Student: The target is sporulation protein YqfC from Clostridiaceae: MANKFDIPREAIEKIPKITIIGDEELTIENHGGILSFTDNEIRVKTCLGKMILKGRNFEIAYLSETTITVSGVFISFNLERRGDVDE
The starting nanobody is: QVQLQESGGGLVQPGGSLRLSCAASGSISSLVDYGWYRQAPGKQRELVAAINPDGTIVYADSVKGRFTISRDNAKNTVYLQMNSLKPEDTAVYYCTANERRSRYRYWGQGTQVTVSS

This is the structural model for those sequences.
């Protein structure tokens, strides 16, 4: 019963995965919703925090409940982790 | 070759409703995702809603609970029901559609929605 080996809630939830293929395509798996999507910025919720992707000419190439594939030129990525606000 | 034609825009008071329509014609069997984007003067064009052939829908956070996207495959038409309209929804609304994995994206000419307070 000891929680010495308890699985953290984050380890049970689907972990977000970003795959970037050169400067032409990116995929975000296991996101929790689209906060905003413009030609040069995508913001998504995830169980780890907010993911912010900057680029140019972003367009949706494929869409499912938890996966979005985007074409365009990727420039930068920032992850605002939920735990980062503790300090 | 695909053509998209929007209709249903106009002037409405805050709290009101409008229903936009987008009719697709041409070589439409290769289309997969339909969507609505909007652009206000001086702002970036932004996603409003998208729907794929499997019925999966995504909404931008700013319109969730107020807007509903739907499609009628028999008429090759996609709709955007806009309820509880706010002045910040004022924009030109564009219908868009793309082909799976080809990265071709088609756009309509846009329809103006104006929400005046």
């Amino acid at each position: 019963m000891a929680n010495k080996f308890d699985i953290p809630r984050e380890a049970i939830e689907k972990i977000p995965k970003i795959t970037i293929i050169g400067d032409e395509e990116l995929t975000i798996e296991n996101h929790g919703g689209i906060l905003s999507f413009t030609d040069n910025e995508i913001r998504v919720k995830t169980c780890l925090g907010k993911m912010i992707l900057k680029g140019r000419n972003f367009e949706i190439a494929y869409l499912s409940e938890t996966t979005i594939t985007v074409s365009g030129v990727f420039i930068s990525f920032n992850l605002e982790r939920r735990g980062d606000v503790d300090e | 070759q695909v053509q998209l034609q929007e209709s249903g825009g106009g002037l409405v008071q805050p709290g009101g409703s409008l229903r936009l329509s987008c009719a697709a014609s041409g070589s439409i069997s290769s289309l997969v995702d339909y969507g609505w984007y909007r652009q206000a003067p001086g702002k970036q064009r932004e996603l409003v809603a998208a729907i794929n052939p499997d019925g999966t829908i995504v909404y931008a956070d700013s319109v969730k609970g107020r807007f509903t996207i739907s499609r009628d495959n028999a008429k090759n038409t996609v709709y955007l029901q806009m309820n509880s309209l706010k002045p910040e929804d004022t924009a030109v609304y564009y219908c868009t559609a793309n082909e799976r994995r080809s990265r071709y994206r088609y756009w309509g000419q846009g329809t103006q929605v104006t929400v005046s307070s």

Tutor: Every structure and outcome here is a computational prediction, not a measurement.

Student: Numbering sequentially along each chain, what do the binder edits T56V and N98R do?

Tutor: Predicted affinity is higher, and this variant becomes the parent. In CDR2, Val56 keeps threonine's contact with the target's Ser64 but not Glu65. In CDR3, Asn98 only grazed the target's Ala61, whereas Arg98 packs against it and hydrogen-bonds to the Ile60 and Ala61 backbone. Arginine's reach may help, though neither edit is isolated.

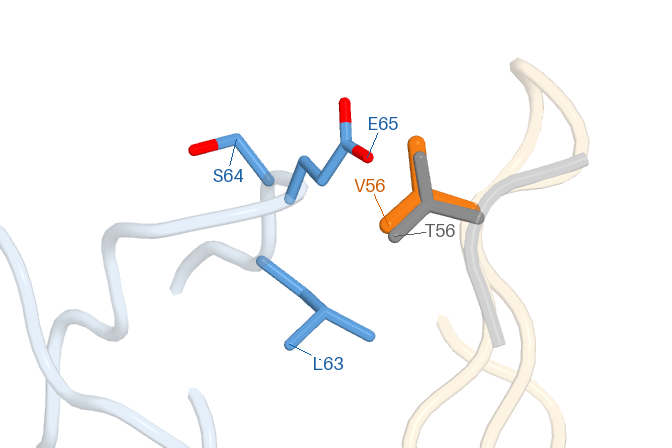
T56V beside target Leu63, Ser64 and Glu65, with old side chains gray, new ones orange and target residues blue. Dashes in these pictures mark polar contacts in a single prediction; the discussion ignores those that don't recur across predictions.

Student: What about R103E and R105W in CDR3?

Tutor: They are predicted to impair binding severely, and no reliable pose emerges. The parent's Arg103 and Arg105 form salt bridges with the target's Glu25 and Glu59, respectively. Removing both positive charges and adding a negative one plausibly suits this acidic patch poorly.

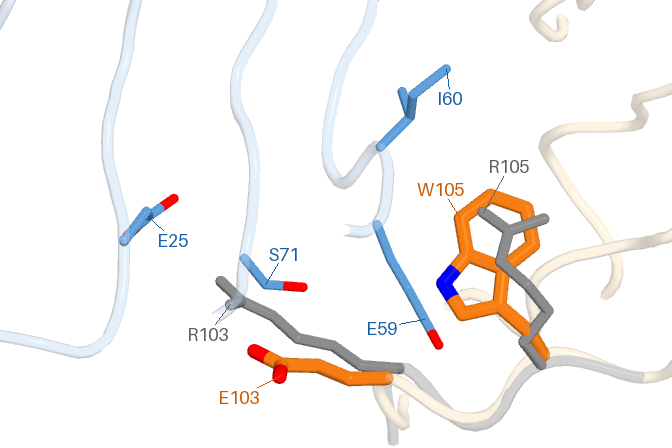
R103E and R105W laid onto the parent's pose, near target Glu25, Glu59, Ile60 and Ser71.

Student: And Y59L, R98K and R105A?

Tutor: This variant underperforms in silico. Lys98 gains a salt bridge to the target's Glu59 but loses arginine's backbone hydrogen bonds. Ala105 gives up both the Glu59 salt bridge and a hydrogen bond to the target's Ile60 backbone. Binder residue 59 only brushes the target's Ile34 either way, so the lost CDR3 bonds seem the likelier cause.

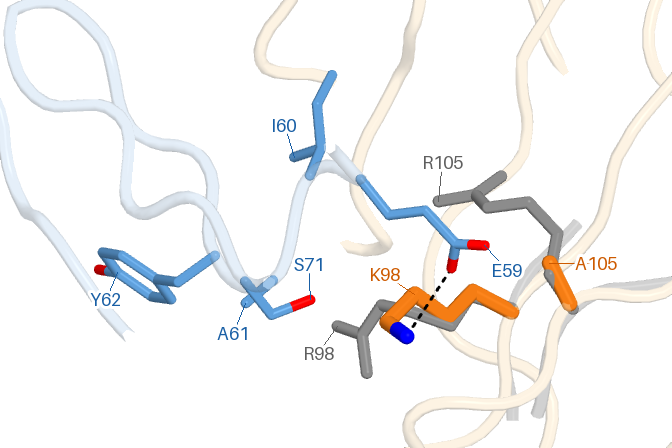
R98K and R105A with target Glu59, Ile60, Ala61, Tyr62 and Ser71.

Student: How do N52L and V58N fare in CDR2?

Tutor: Predicted affinity is far lower, with no dependable pose. The parent's Asn52 hydrogen-bonds to the target's Leu63 backbone, which a leucine side chain cannot do. Val58 rests against the target's Ile34 and Leu63, a greasy surface less suited to asparagine. Either edit could be responsible.

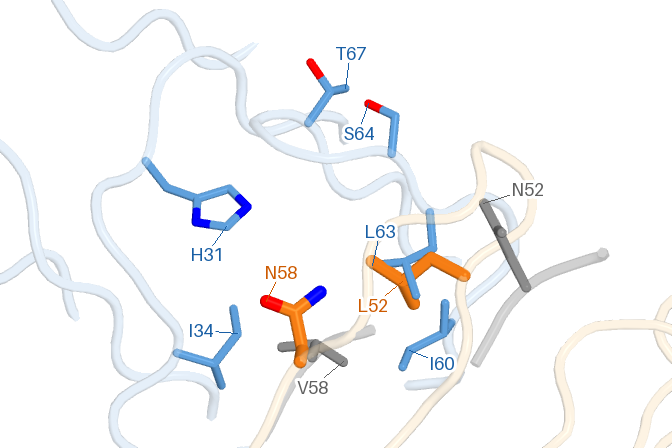
N52L and V58N overlaid on the parent's pose, near target Ile34, Ile60 and Leu63.

Student: What happens with D33T, A50L and V58L?

Tutor: They are expected to help, and all carry forward. Leu58 keeps valine's contacts and also reaches the target's Ile68. Leu50 packs on the target's Ile60, which alanine only skimmed, although the binder's Leu47 loses that contact. In CDR1, Thr33 trades aspartate's faint contacts for no steady ones. Fuller hydrophobic packing or removal of the charge could explain the gain.

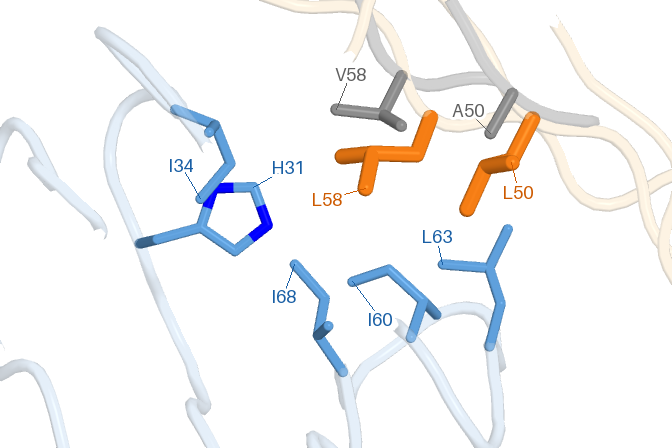
V58L and A50L among target His31, Ile34, Ile60, Leu63 and Ile68.

Student: What about D54K with R105N?

Tutor: Predicted affinity is about the same, so the parent stays. Binder residue 54 has no steady target contact with either charge. Asn105 loses arginine's salt bridge and Ile60 hydrogen bond, but packs against the target's Glu59 and forms a backbone hydrogen bond with it, perhaps an even trade.

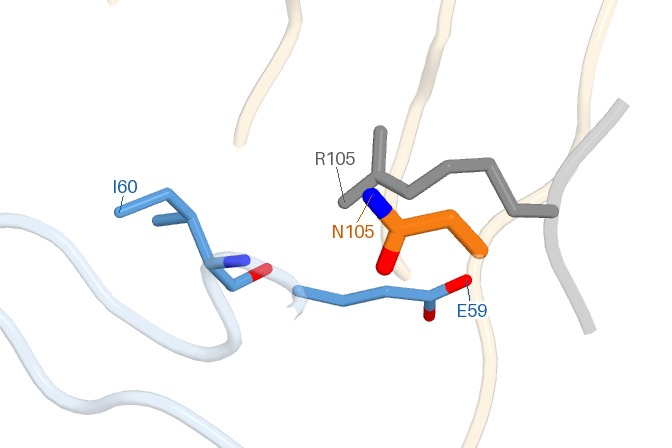
R105N beside target Glu59 and Ile60.

Student: And N52S with I57T?

Tutor: The pair is expected to hurt badly. The shorter Ser52 loses the hydrogen bond to the target's Leu63, while binder residue 57 only grazes Leu63 before and after. The pose shifts, costing the framework its hydrogen bonds from Gln44 to target Asn40 and from Leu47 to target Phe37. Asn52 may help hold the binder in register.

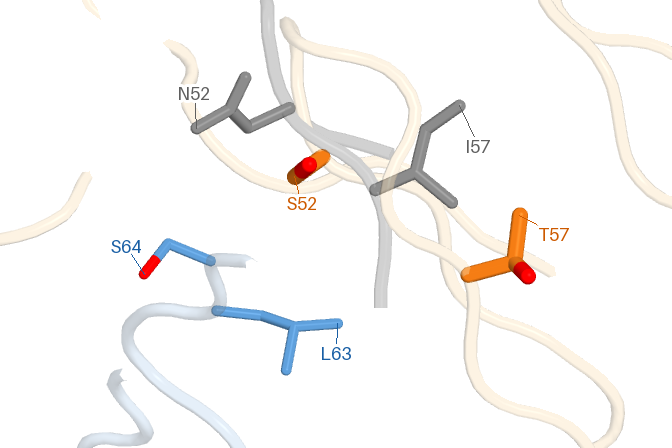
N52S and I57T near target Leu63 and Ser64.

Student: How does R101G with R105N compare?

Tutor: It performs on a par with the parent in silico and is not kept. Neither arginine nor glycine at CDR3 position 101 touches the target steadily. Asn105 merely packs on the target's Glu59 here, suggesting that arginine's salt bridge is dispensable.

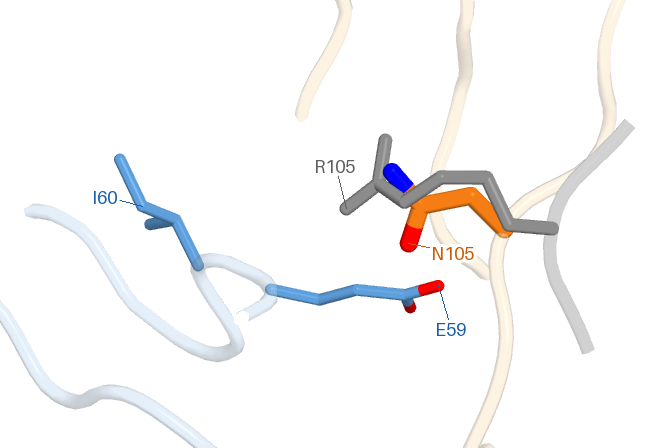
R105N with target Glu59 and Ile60.

Student: What do N52L, V56I and R105T give?

Tutor: Predicted affinity falls sharply, and the model finds no convincing pose. The edits alter Val56, which lies against the target's Leu63, Ser64 and Glu65, and remove both Arg105 and Asn52. Losing the Asn52 hydrogen bond is a recurring suspect, but it is not isolated.

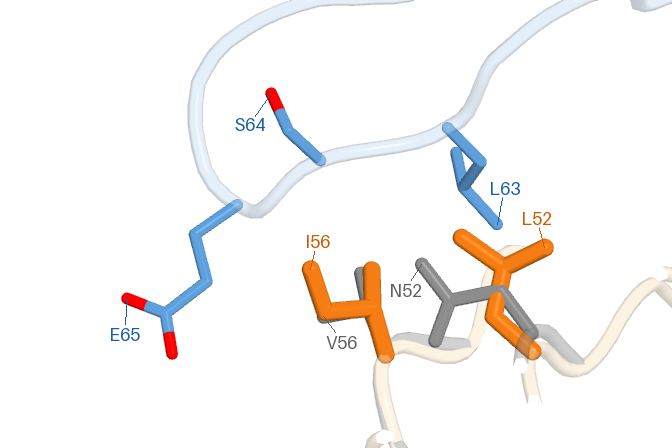
V56I and N52L placed on the parent's pose, beside target Leu63, Ser64 and Glu65.

Student: And L50A with I57T?

Tutor: Predicted binding is essentially unchanged, and the parent remains. Ala50 gives up packing on the target's Ile60, but the binder's Leu47 regains it. Arg105 loses its Ile60 hydrogen bond and gains a salt bridge to target Asp39. Thr57 still just brushes target Leu63. Since I57T is tolerated here, N52S probably drove the earlier loss.

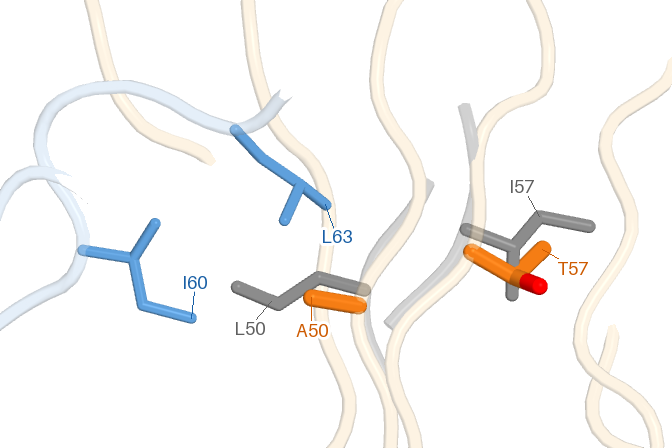
L50A and I57T near target Ile60 and Leu63.

Student: What about L50V, R103W and R105N?

Tutor: Together they are predicted to impair binding. Val50 packs on the target's Ile60 and Leu63, Trp103 leans on Ser71, which arginine scarcely reached, and Asn105 packs on Glu59 without arginine's polar bonds. Losing two positive charges near an acidic surface may outweigh the added packing.

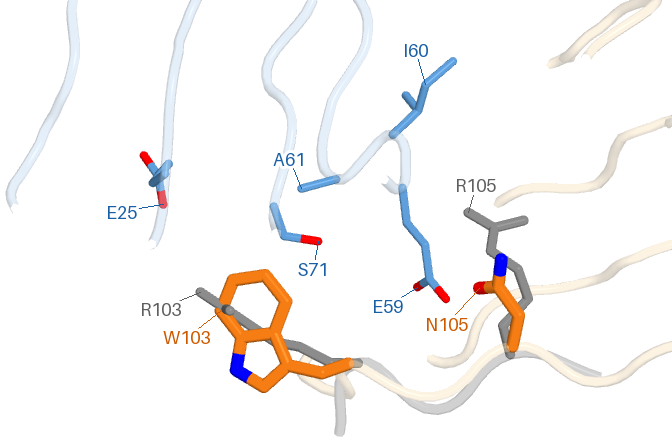
R105N and R103W with target Glu25, Glu59, Ile60, Ala61 and Ser71.

Student: And L50V with R105L?

Tutor: Predicted affinity is lower. Val50 again touches the target's Ile60 and Leu63. Leu105 lies against the target's Glu59, but its side chain can neither pair with that charge nor hydrogen-bond to Ile60. That could explain the drop, although valine, present in both of these variants, may contribute.

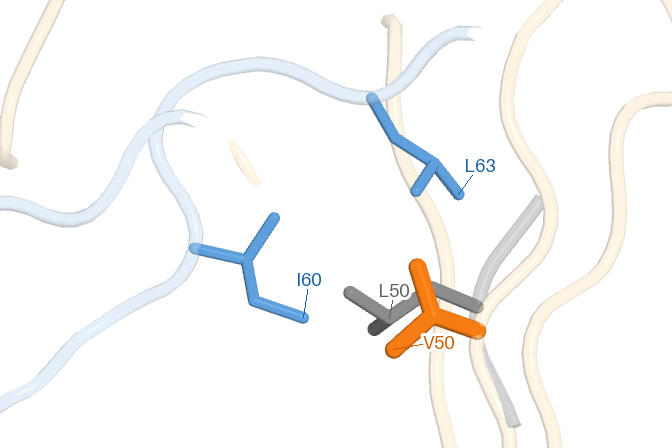
L50V beside target Ile60 and Leu63.

Student: How about N52I, V56T and R105H?

Tutor: This variant underperforms drastically in silico and has no trustworthy pose. Thr56 restores the starting residue, and His105 replaces the arginine bonded to the target's Glu59 and Ile60. Ile52 cannot supply the side-chain hydrogen bond to target Leu63, which fits the steep decline in every variant lacking Asn52.

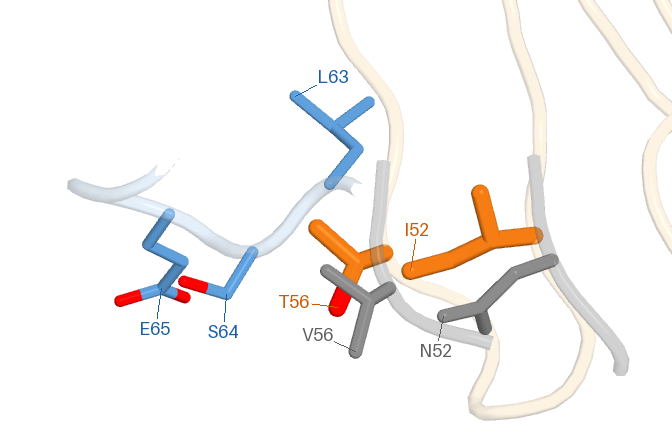
V56T and N52I superimposed on the parent's pose, near target Leu63, Ser64 and Glu65.

Student: What do R98G and R105F do?

Tutor: They are expected to hurt. Gly98 loses arginine's packing on the target's Ala61 and may loosen CDR3. Phe105 covers the target's Glu59 and Ile60 but makes neither the salt bridge nor the hydrogen bond, so the ring apparently cannot make up for these losses.

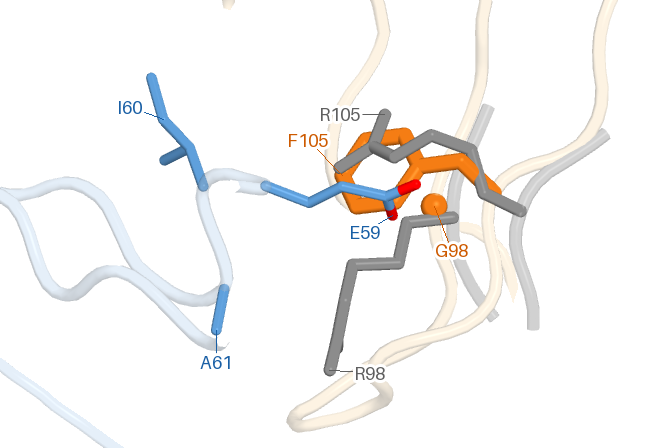
R105F and R98G with target Glu59, Ile60 and Ala61.

Student: And L58Y with R103N?

Tutor: Predicted affinity is much lower. Tyr58 leaves the target's Ile34 and Ile68, keeping Leu63 and reaching Ser64. Asn103 gains a hydrogen bond to target Ser71, but the pose moves and the framework bonds to target Asn40 and Phe37 disappear. Tyrosine may be too bulky for the space leucine fills.

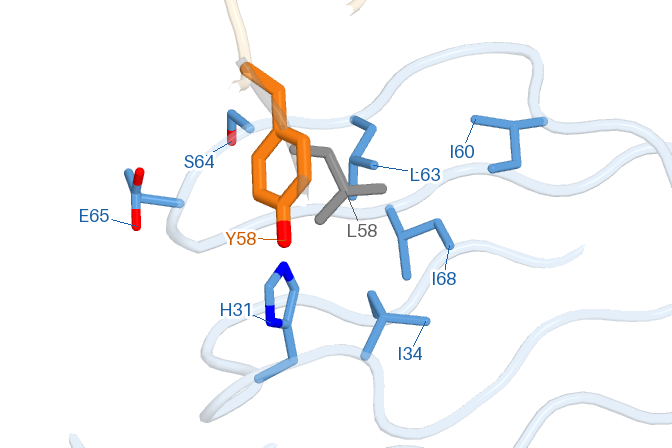
L58Y near target Ile34, Leu63, Ser64 and Ile68.

Student: What about L50A with R105N?

Tutor: The pair is predicted to improve binding greatly and becomes the parent. Ala50 withdraws from the target's Ile60. Asn105 gives up the salt bridge but packs on target Glu59, hydrogen-bonds to it, including through backbone, and keeps the bond to Ile60. The binder's Thr33 and Tyr37 gain hydrogen bonds to the target backbone at Ala61 and Ile60, and Val32 meets target Tyr62. Each edit appeared earlier with other partners and brought no gain, so they seem to cooperate, perhaps because alanine lets the binder settle closer to this strand.

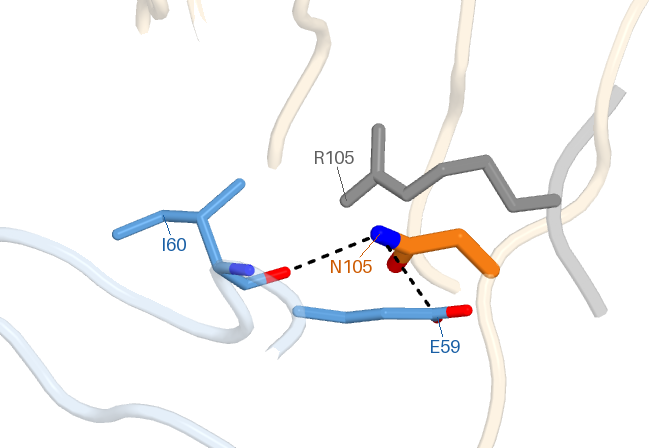
R105N against target Glu59 and Ile60.

Student: And S102P with N105L?

Tutor: Predicted affinity drops steeply. Leu105 still packs on the target's Glu59 but loses asparagine's hydrogen bonds, and the binder's Thr33 loses its bond to target Ala61. Residue 102 goes from grazing target Tyr62 to grazing Ser71. The missing bonds are a plausible cause, though proline could also distort CDR3.

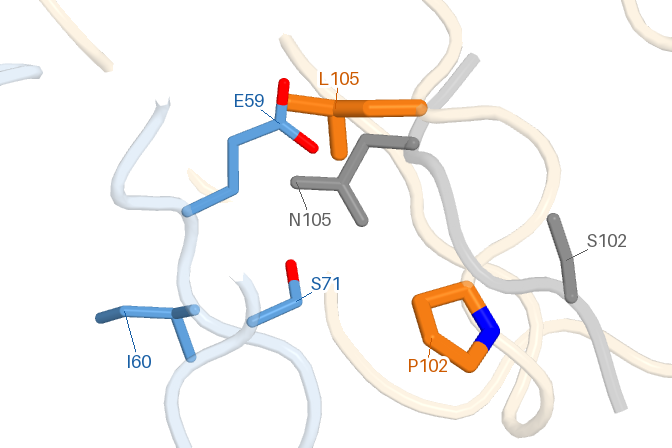
N105L and S102P with target Glu59, Ile60 and Ser71.

Student: Which design comes out best overall?

Tutor: The one carrying D33T, T56V, V58L, N98R and R105N, with position 50 back to alanine. Its modelled interface is confident, and its predicted affinity is far higher than at the start.

Its sequence is: QVQLQESGGGLVQPGGSLRLSCAASGSISSLVTYGWYRQAPGKQRELVAAINPDGVILYADSVKGRFTISRDNAKNTVYLQMNSLKPEDTAVYYCTARERRSRYNYWGQGTQVTVSS

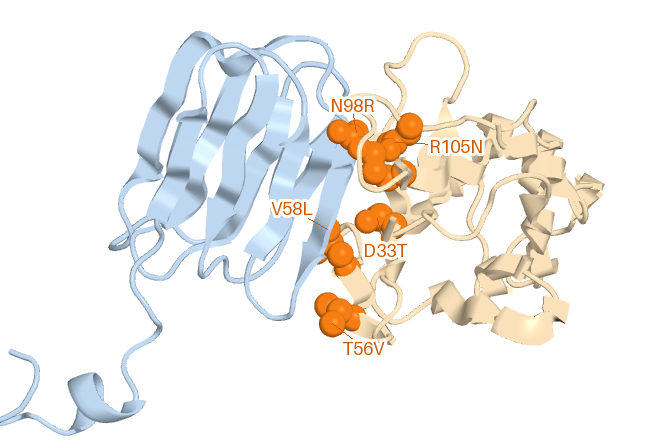
The final complex, with the target pale blue, the binder pale orange and side chains that differ from the start as orange spheres.

Student: So what does this target want from a binder?

Tutor: The predictions favor polar groups that meet the target's strand from Glu59 to Leu63, especially its backbone. The binder's Asn52, Thr33, Tyr37 and Asn105 supply these, with Asn105 doing best alongside a small Ala50.

They also favor moderate aliphatic side chains in CDR2, with Val56 near target Leu63 and Leu58 on target Ile34, and arginines at CDR3 positions 98 and 103, near target Ala61 and Glu24. The framework holds the other side, with Gln44 on target Thr38 and Asn40, Arg45 paired with Asp39, and Leu47 bonded to the Phe37 backbone.

Binder positions 54, 57 and 101 appear tolerant. The predictions disfavor replacing Asn52, removing Arg98 or Arg103, placing tyrosine or asparagine at 58, and putting valine at 50 or a hydrophobic residue at 105, though each of these lessons rests on combined edits.